Mutating a nanobody against a bacterial DUF736 domain-containing protein

An aspartate in a loop stood out at the binding site of this bacterial DUF736 domain-containing protein, drawing both salt bridges and hydrogen bonding from the starting nanobody. All structures and outcomes here were computed by a predictive model, not measured in an assay.

Target: MQRIGSFSRTEDGIFEGKVATLTVQIDVKFIPNPDVEDADSKLPDLLAFSNGAEIGAGWAKQEGGKPVFYTIRLDDPSWAAPLNAALFQNKFRSTRFDLVWSRVPARYADDA

Starting nanobody: DVQLQASGGGSVQAGGSLRLSCVASQNNIKFKAEGWYRQVPGSQRERVALIYSKDILYAGSVEGRFTISRDNAKNSIYLQMNNLKPEDSAVYYCRAVAKRGYWGQGTQVTVSS

Modelled complex:
């Protein structure tokens, strides 16, 4: 796994940071989806934006009703494939969140 | 309980403009999110524009043509819709979100070719 971004979380719950790979260098915001009204919603929990344009979404993985991490999918028409990642709170800096890249889509996958 | 009153819809030819307004009944509630949504019968309601805290976000289909704004003194949000297309025809709903979400009653926008 490779860290491809570092984010801070605002008081309003917005994750702000940059995504940096060999071919992608963009400012990204993950905004809590205001359309999610209950824990059983199938809508994404986060909306991903760059420069005001939607580029993807995130889904909370929860324990006891609290997010443990988010699975993230970003996509753009100019990309050969979607970018799959996970957003984790940094263990040592609780105000920072690391975006970690995975080649295998993590949305519904169980790692063996 | 919050009541949202949407207005400003109507009929316009393609290329025209309309301005939608949405007034909230209470001014003592700070909303974390406010936005405009639209729906064509038989389809899912689509988010068109969103104010979340200080950030403004648009659906790709309306970016550059629509502008959402807020007037705190009037407890209102607006949607300025320019260069309208027949595909923009829908019922437009405003929404405001605090602990829960509130919907306006909708206002019809009809764009003829």
């Amino acid at each position: 796994m490779q860290r491809i971004g570092s984010f801070s979380r605002t008081e309003d719950g917005i994750f702000e940071g940059k995504v940096a790979t060999l071919t992608v260098q963009i400012d990204v915001k993950f905004i809590p989806n205001p359309d999610v009204e209950d824990a059983d919603s199938k809508l994404p929990d986060l909306l991903a934006f760059s420069n005001g344009a939607e580029i993807g979404a995130g889904w909370a993985k929860q324990e006891g009703g609290k997010p443990v991490f988010y699975t993230i999918r970003l996509d753009d028409p100019s990309w050969a494939a979607p970018l799959n990642a996970a957003l984790f709170q940094n263990k040592f800096r609780s105000t920072r969140f690391d975006l970690v890249w995975s080649r295998v889509p993590a949305r519904y996958a169980d790692d063996a | 309980d919050v009541q949202l009153q949407a207005s400003g819809g109507g009929s316009v030819q393609a290329g025209g403009s309309l301005r939608l307004s949405c007034v909230a009944s209470q001014n003592n509630i700070k909303f974390k999110a406010e936005g405009w949504y639209r729906q064509v019968p038989g389809s899912q309601r689509e988010r068109v524009a969103l104010i979340y805290s200080k950030d403004i976000l648009y659906a790709g289909s309306v970016e550059g043509r629509f502008t959402i704004s807020r007037d705190n003194a009037k407890n209102s949000i607006y949607l300025q819709m320019n260069n309208l297309k027949p595909e923009d025809s829908a019922v437009y709903y405003c929404r405001a979100v605090a602990k829960r979400g509130y919907w306006g009653q909708g206002t019809q926008v009809t764009v003829s070719s």

Numbering is sequential along each chain, not by an antibody scheme. That aspartate, target D35, met the binder's framework residues Y37 and R47 and its CDR3 residue R95. Beside it, target P34 lay against binder A33 and L50, while CDR2 covered a hydrophobic patch formed by target I14, I31 and F49. Each variant carried mutations in the binder and was compared with its parent, the best design up to that point.

1. Y52N, in CDR2, ranked far lower. The tyrosine had rested on target I14, I31 and P32 and hydrogen-bonded to the backbone of target D12. With asparagine, the model could not place the nanobody reliably. A small polar amide was probably a poor substitute for a broad ring on this nonpolar surface.

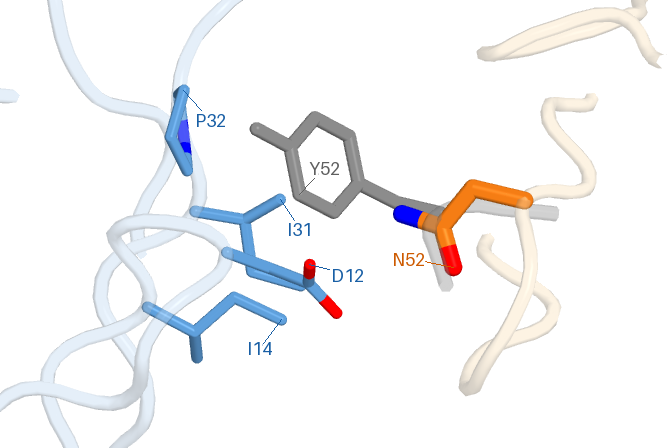
Y52N near target D12, I14, I31 and P32, with the old side chain gray, the new one orange and target residues blue. Each close-up shows one of several predicted models, with close polar atoms joined by dashes; a bond that most other predictions lack is treated as absent in the text.

2. D55Q, also in CDR2, left predicted binding about unchanged. The aspartate had formed a salt bridge with target K29 but sat near the like charge of target E16. Glutamine hydrogen-bonded to K29 and touched target I31, so relief from repulsion may have offset the lost ion pair. The parent was kept.

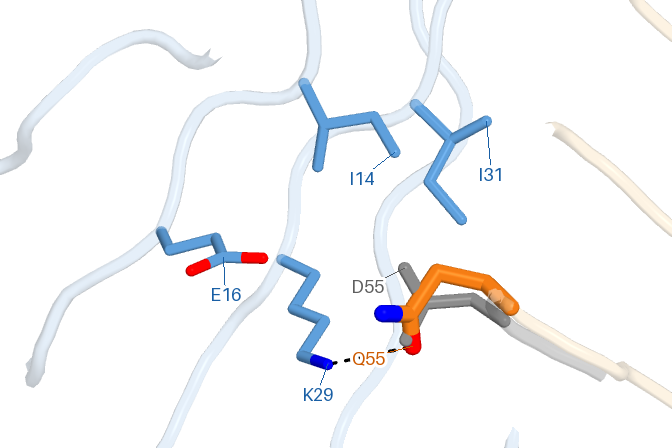
D55Q with target I14, E16, K29 and I31.

3. Y52D made the nanobody far less likely to bind, by the model, and no dependable complex emerged. Aspartate removed the ring that had covered target I14, I31 and P32. It also brought a negative charge that would probably be costly to bury there, especially near target D12.

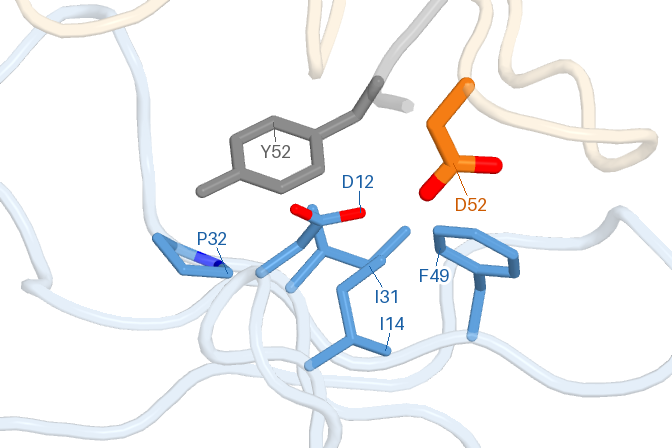
Y52D with target D12, I14, I31, P32 and F49.

4. L57R+R95N had a large negative predicted effect, leaving the binding arrangement uncertain. In the parent, CDR2's L57 lay on target I31 and F49, while R95 formed salt bridges with target D35 and E37 and a hydrogen bond to the P34 backbone. Charging a hydrophobic contact or neutralizing a charged one could each have been responsible.

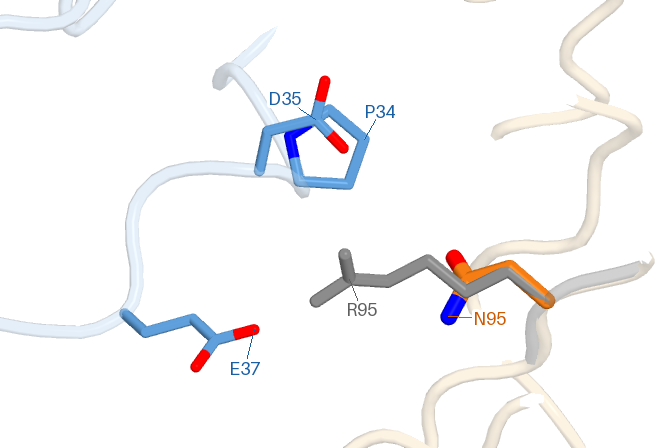
R95N with target P34, D35 and E37, the variant overlaid on the parent's pose.

5. With Y52V, predicted affinity was lower. Valine still touched target I31 but lost I14, P32 and the hydrogen bond to D12. The drop was smaller than with asparagine or aspartate, suggesting that nonpolar character helped here but could not replace the ring's reach.

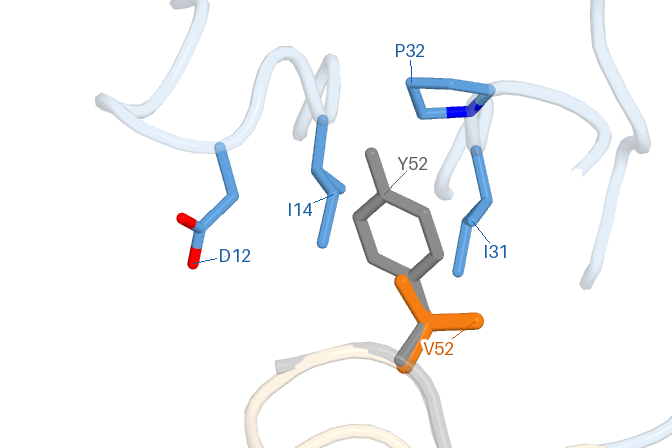
Y52V with target D12, I14, I31 and P32.

6. I56L, in CDR2, ranked higher and became the parent. Both side chains only grazed target G52, so direct contact did not explain the gain. Nearby, however, binder Y58 gained backbone-to-backbone hydrogen bonds with target G52 and E54. Removing isoleucine's branch next to the main chain may have let this segment settle against the target.

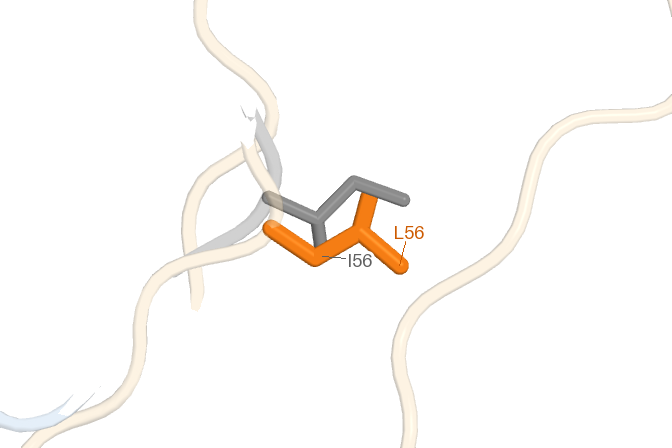
I56L, with no target residue close enough to draw.

7. Y52H+D55T greatly reduced predicted binding. Histidine stayed on target I14, I31 and P32 but lost its hold on D12, and threonine gave up the salt bridge to target K29, making only glancing contact. Binder Y58 also lost its backbone bond to target E54. The cost could not be divided between the mutations.

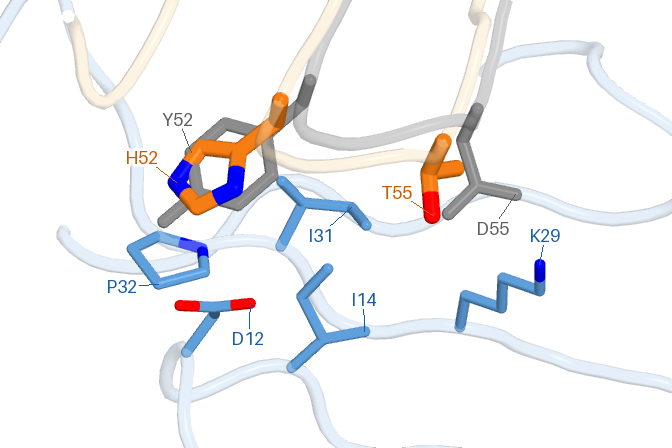
Y52H+D55T with target D12, I14, K29, I31 and P32.

8. For D55I+Y58N, the predicted effect was negative. Isoleucine leaned on target K29 without the salt bridge, while N58 in CDR2 kept the bonds to target G52 and E54, which used only main-chain atoms. The lost charge pair was the visible difference, but D55Q had tolerated that loss, so the cause remained unclear.

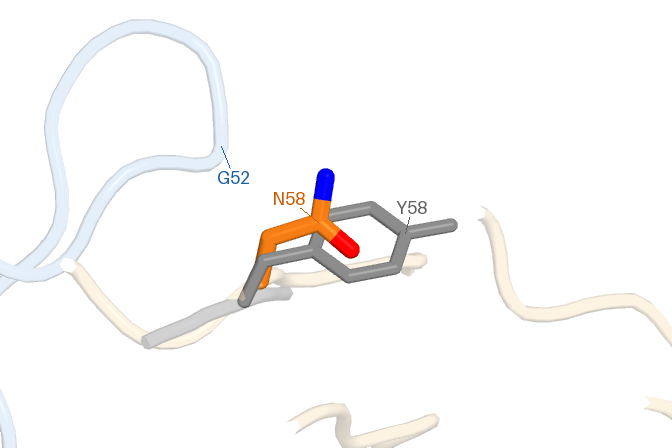
Y58N with target G52.

9. L56R ranked about level with the parent and was not adopted. Like leucine, arginine scarcely reached target G52. Tolerance of such different chemistry suggested that this side chain contributed little directly to the interface.

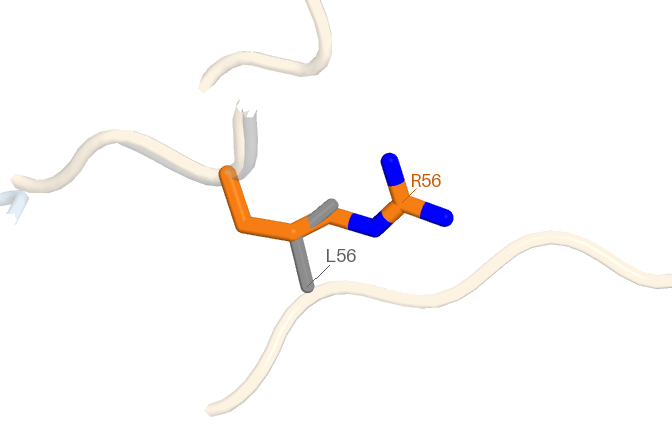
L56R, with no target residue near enough to be shown.

10. L56S+L57F left predicted affinity essentially unchanged, and the parent stayed. Serine only brushed target G52, as leucine had. Phenylalanine preserved the contacts with target I31 and F49 and extended to K29, while binder D55 stopped packing against that lysine. The patch apparently accepted a larger hydrophobic residue, with one contact traded for another.

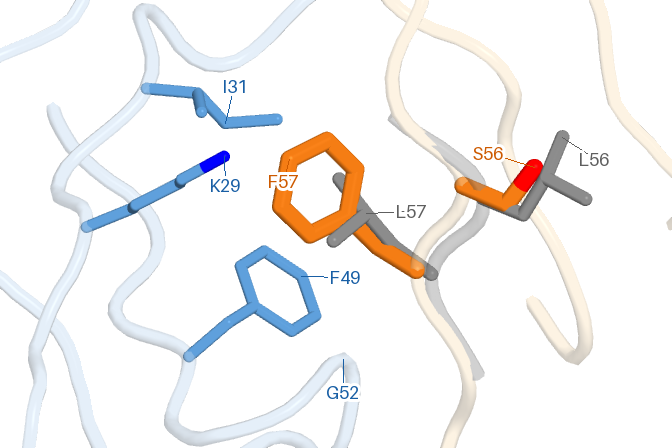
L56S+L57F with target K29, I31, F49 and G52.

11. Y52I+D55E was much less likely to bind, by the model. Glutamate retained the salt bridge to target K29 and touched F49. Isoleucine kept target I31 but met P34 and F49 instead of D12, I14 and P32. Binder S53 also lost target D12, and binder L57 lost target I31, suggesting that CDR2 had shifted across the site.

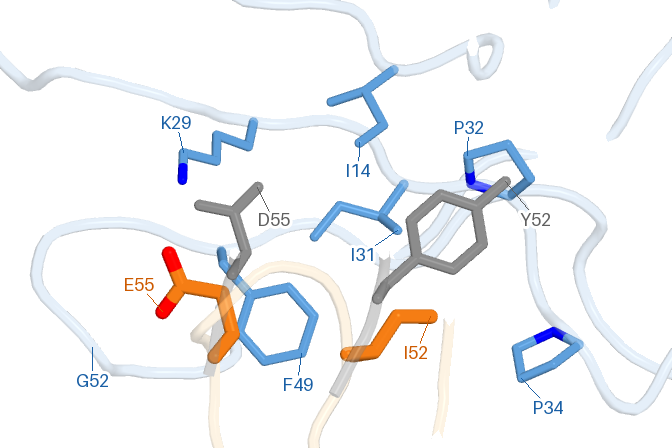
Y52I+D55E with target I14, K29, I31, P32, P34 and F49.

12. The predicted effect of Y52F+Y58F was about neutral, and neither mutation was kept. F52 still covered target I14, I31 and P32, though it lost D12, and F58 preserved the backbone bonds to target G52 and E54. Because phenylalanine is tyrosine without the hydroxyl, the ring at position 52 appeared to matter more than the hydrogen bond.

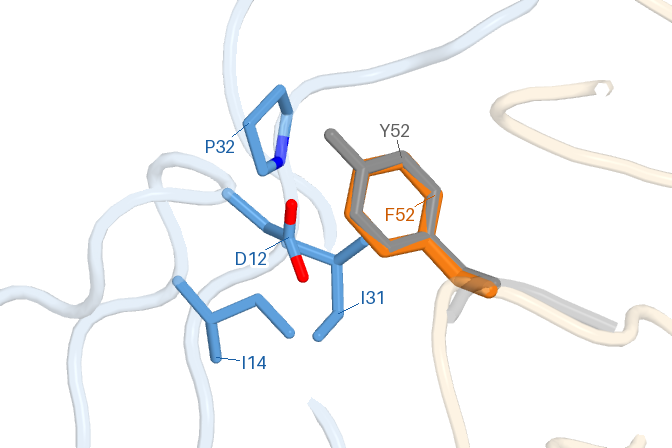
Y52F with target D12, I14, I31 and P32.

13. L57P lowered predicted affinity. Proline made no lasting contact, and binder Y58 took leucine's place against target I31 and F49, while binder D55 parted from target K29. Proline restricts the backbone, so it may have reshaped CDR2 as well as removing a hydrophobic contact.

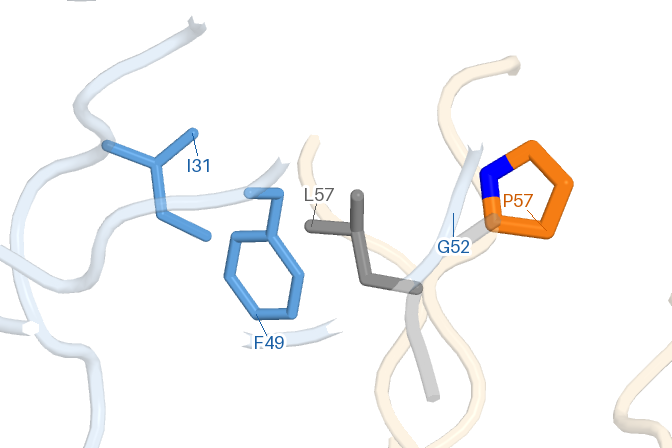
L57P with target I31, F49 and G52.

14. A33T+D55R ranked far below the parent. In CDR1, threonine sat against target P34 as alanine had. Arginine lay along target I14 and K29 and formed a salt bridge with E16 in place of the old one with K29. These contacts did not explain the fall, though crowding at P34 or positive charge beside K29 might have contributed.

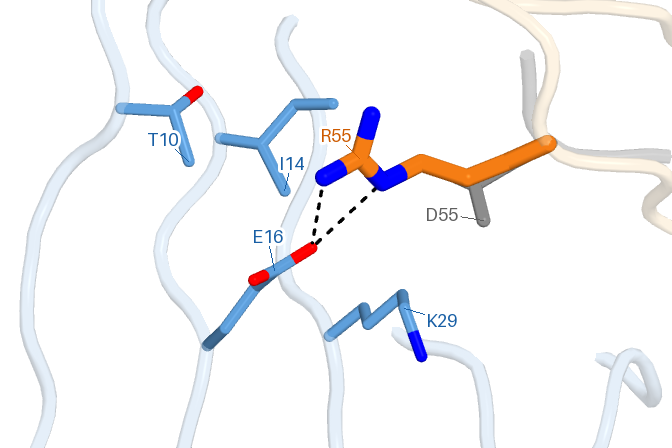
D55R with target T10, I14, E16 and K29.

15. With D55G, predicted binding was sharply reduced, and the model found no convincing placement. Glycine left no side chain to meet target K29. Since glutamine had done without the salt bridge, lost packing or a more flexible backbone was a likelier cause than lost charge.

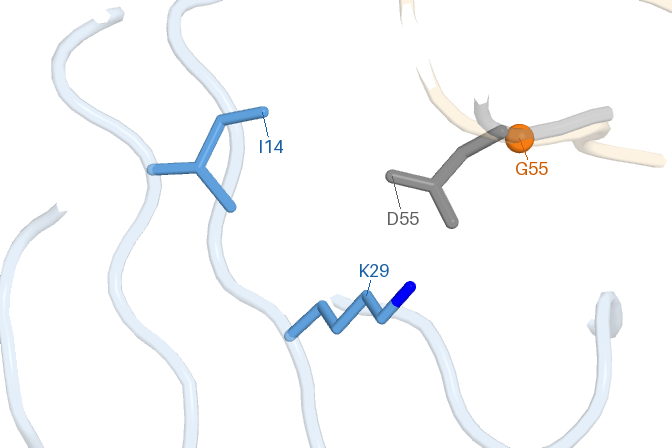
D55G with target I14 and K29.

16. S53R+D55L improved predicted binding and became the parent. In CDR2, arginine replaced serine's hydrogen bond to target D12 with a salt bridge. Leucine gave up the ion pair with target K29 but packed against it and I14, and no longer put a negative charge near target E16. Both changes looked chemically suitable, but neither was tested alone.

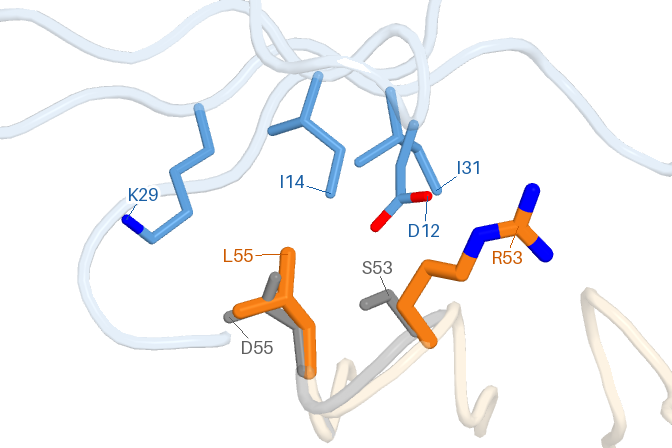
S53R+D55L with target D12, I14, K29 and I31.

The best design carried S53R+D55L+I56L. It ranked far higher than the starting nanobody, and its interface was predicted with confidence.

Final nanobody: DVQLQASGGGSVQAGGSLRLSCVASQNNIKFKAEGWYRQVPGSQRERVALIYRKLLLYAGSVEGRFTISRDNAKNSIYLQMNNLKPEDSAVYYCRAVAKRGYWGQGTQVTVSS

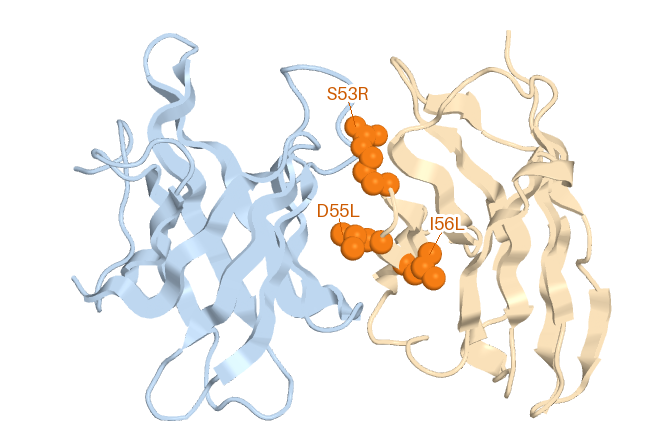
The whole final complex, with the target pale blue, the binder pale orange and side chains that differ from the start as orange spheres.

Against this target, the predictions favored a CDR2 that covered the hydrophobic patch. Binder position 52 did best with tyrosine or phenylalanine over target I14, I31 and P32, and position 57 with leucine or phenylalanine over target I31 and F49. At the patch's edge, the favored pair was binder R53 facing target D12 and binder L55 against target I14 and K29. Binder position 58 bonded through its backbone to target G52 and E54, and position 56 accepted varied side chains, with leucine ranking above isoleucine.

Around the target's acidic loop, the best design retained binder Y37, R47 and R95 against target D35, with the arginines also reaching target E54 and E37, respectively. Binder A33 and L50 stayed against target P34. None of these was mutated alone, so their importance was inferred mainly from modelled contacts. The predictions argued most directly against small polar, acidic or short aliphatic residues at binder position 52, glycine at 55 and proline at 57.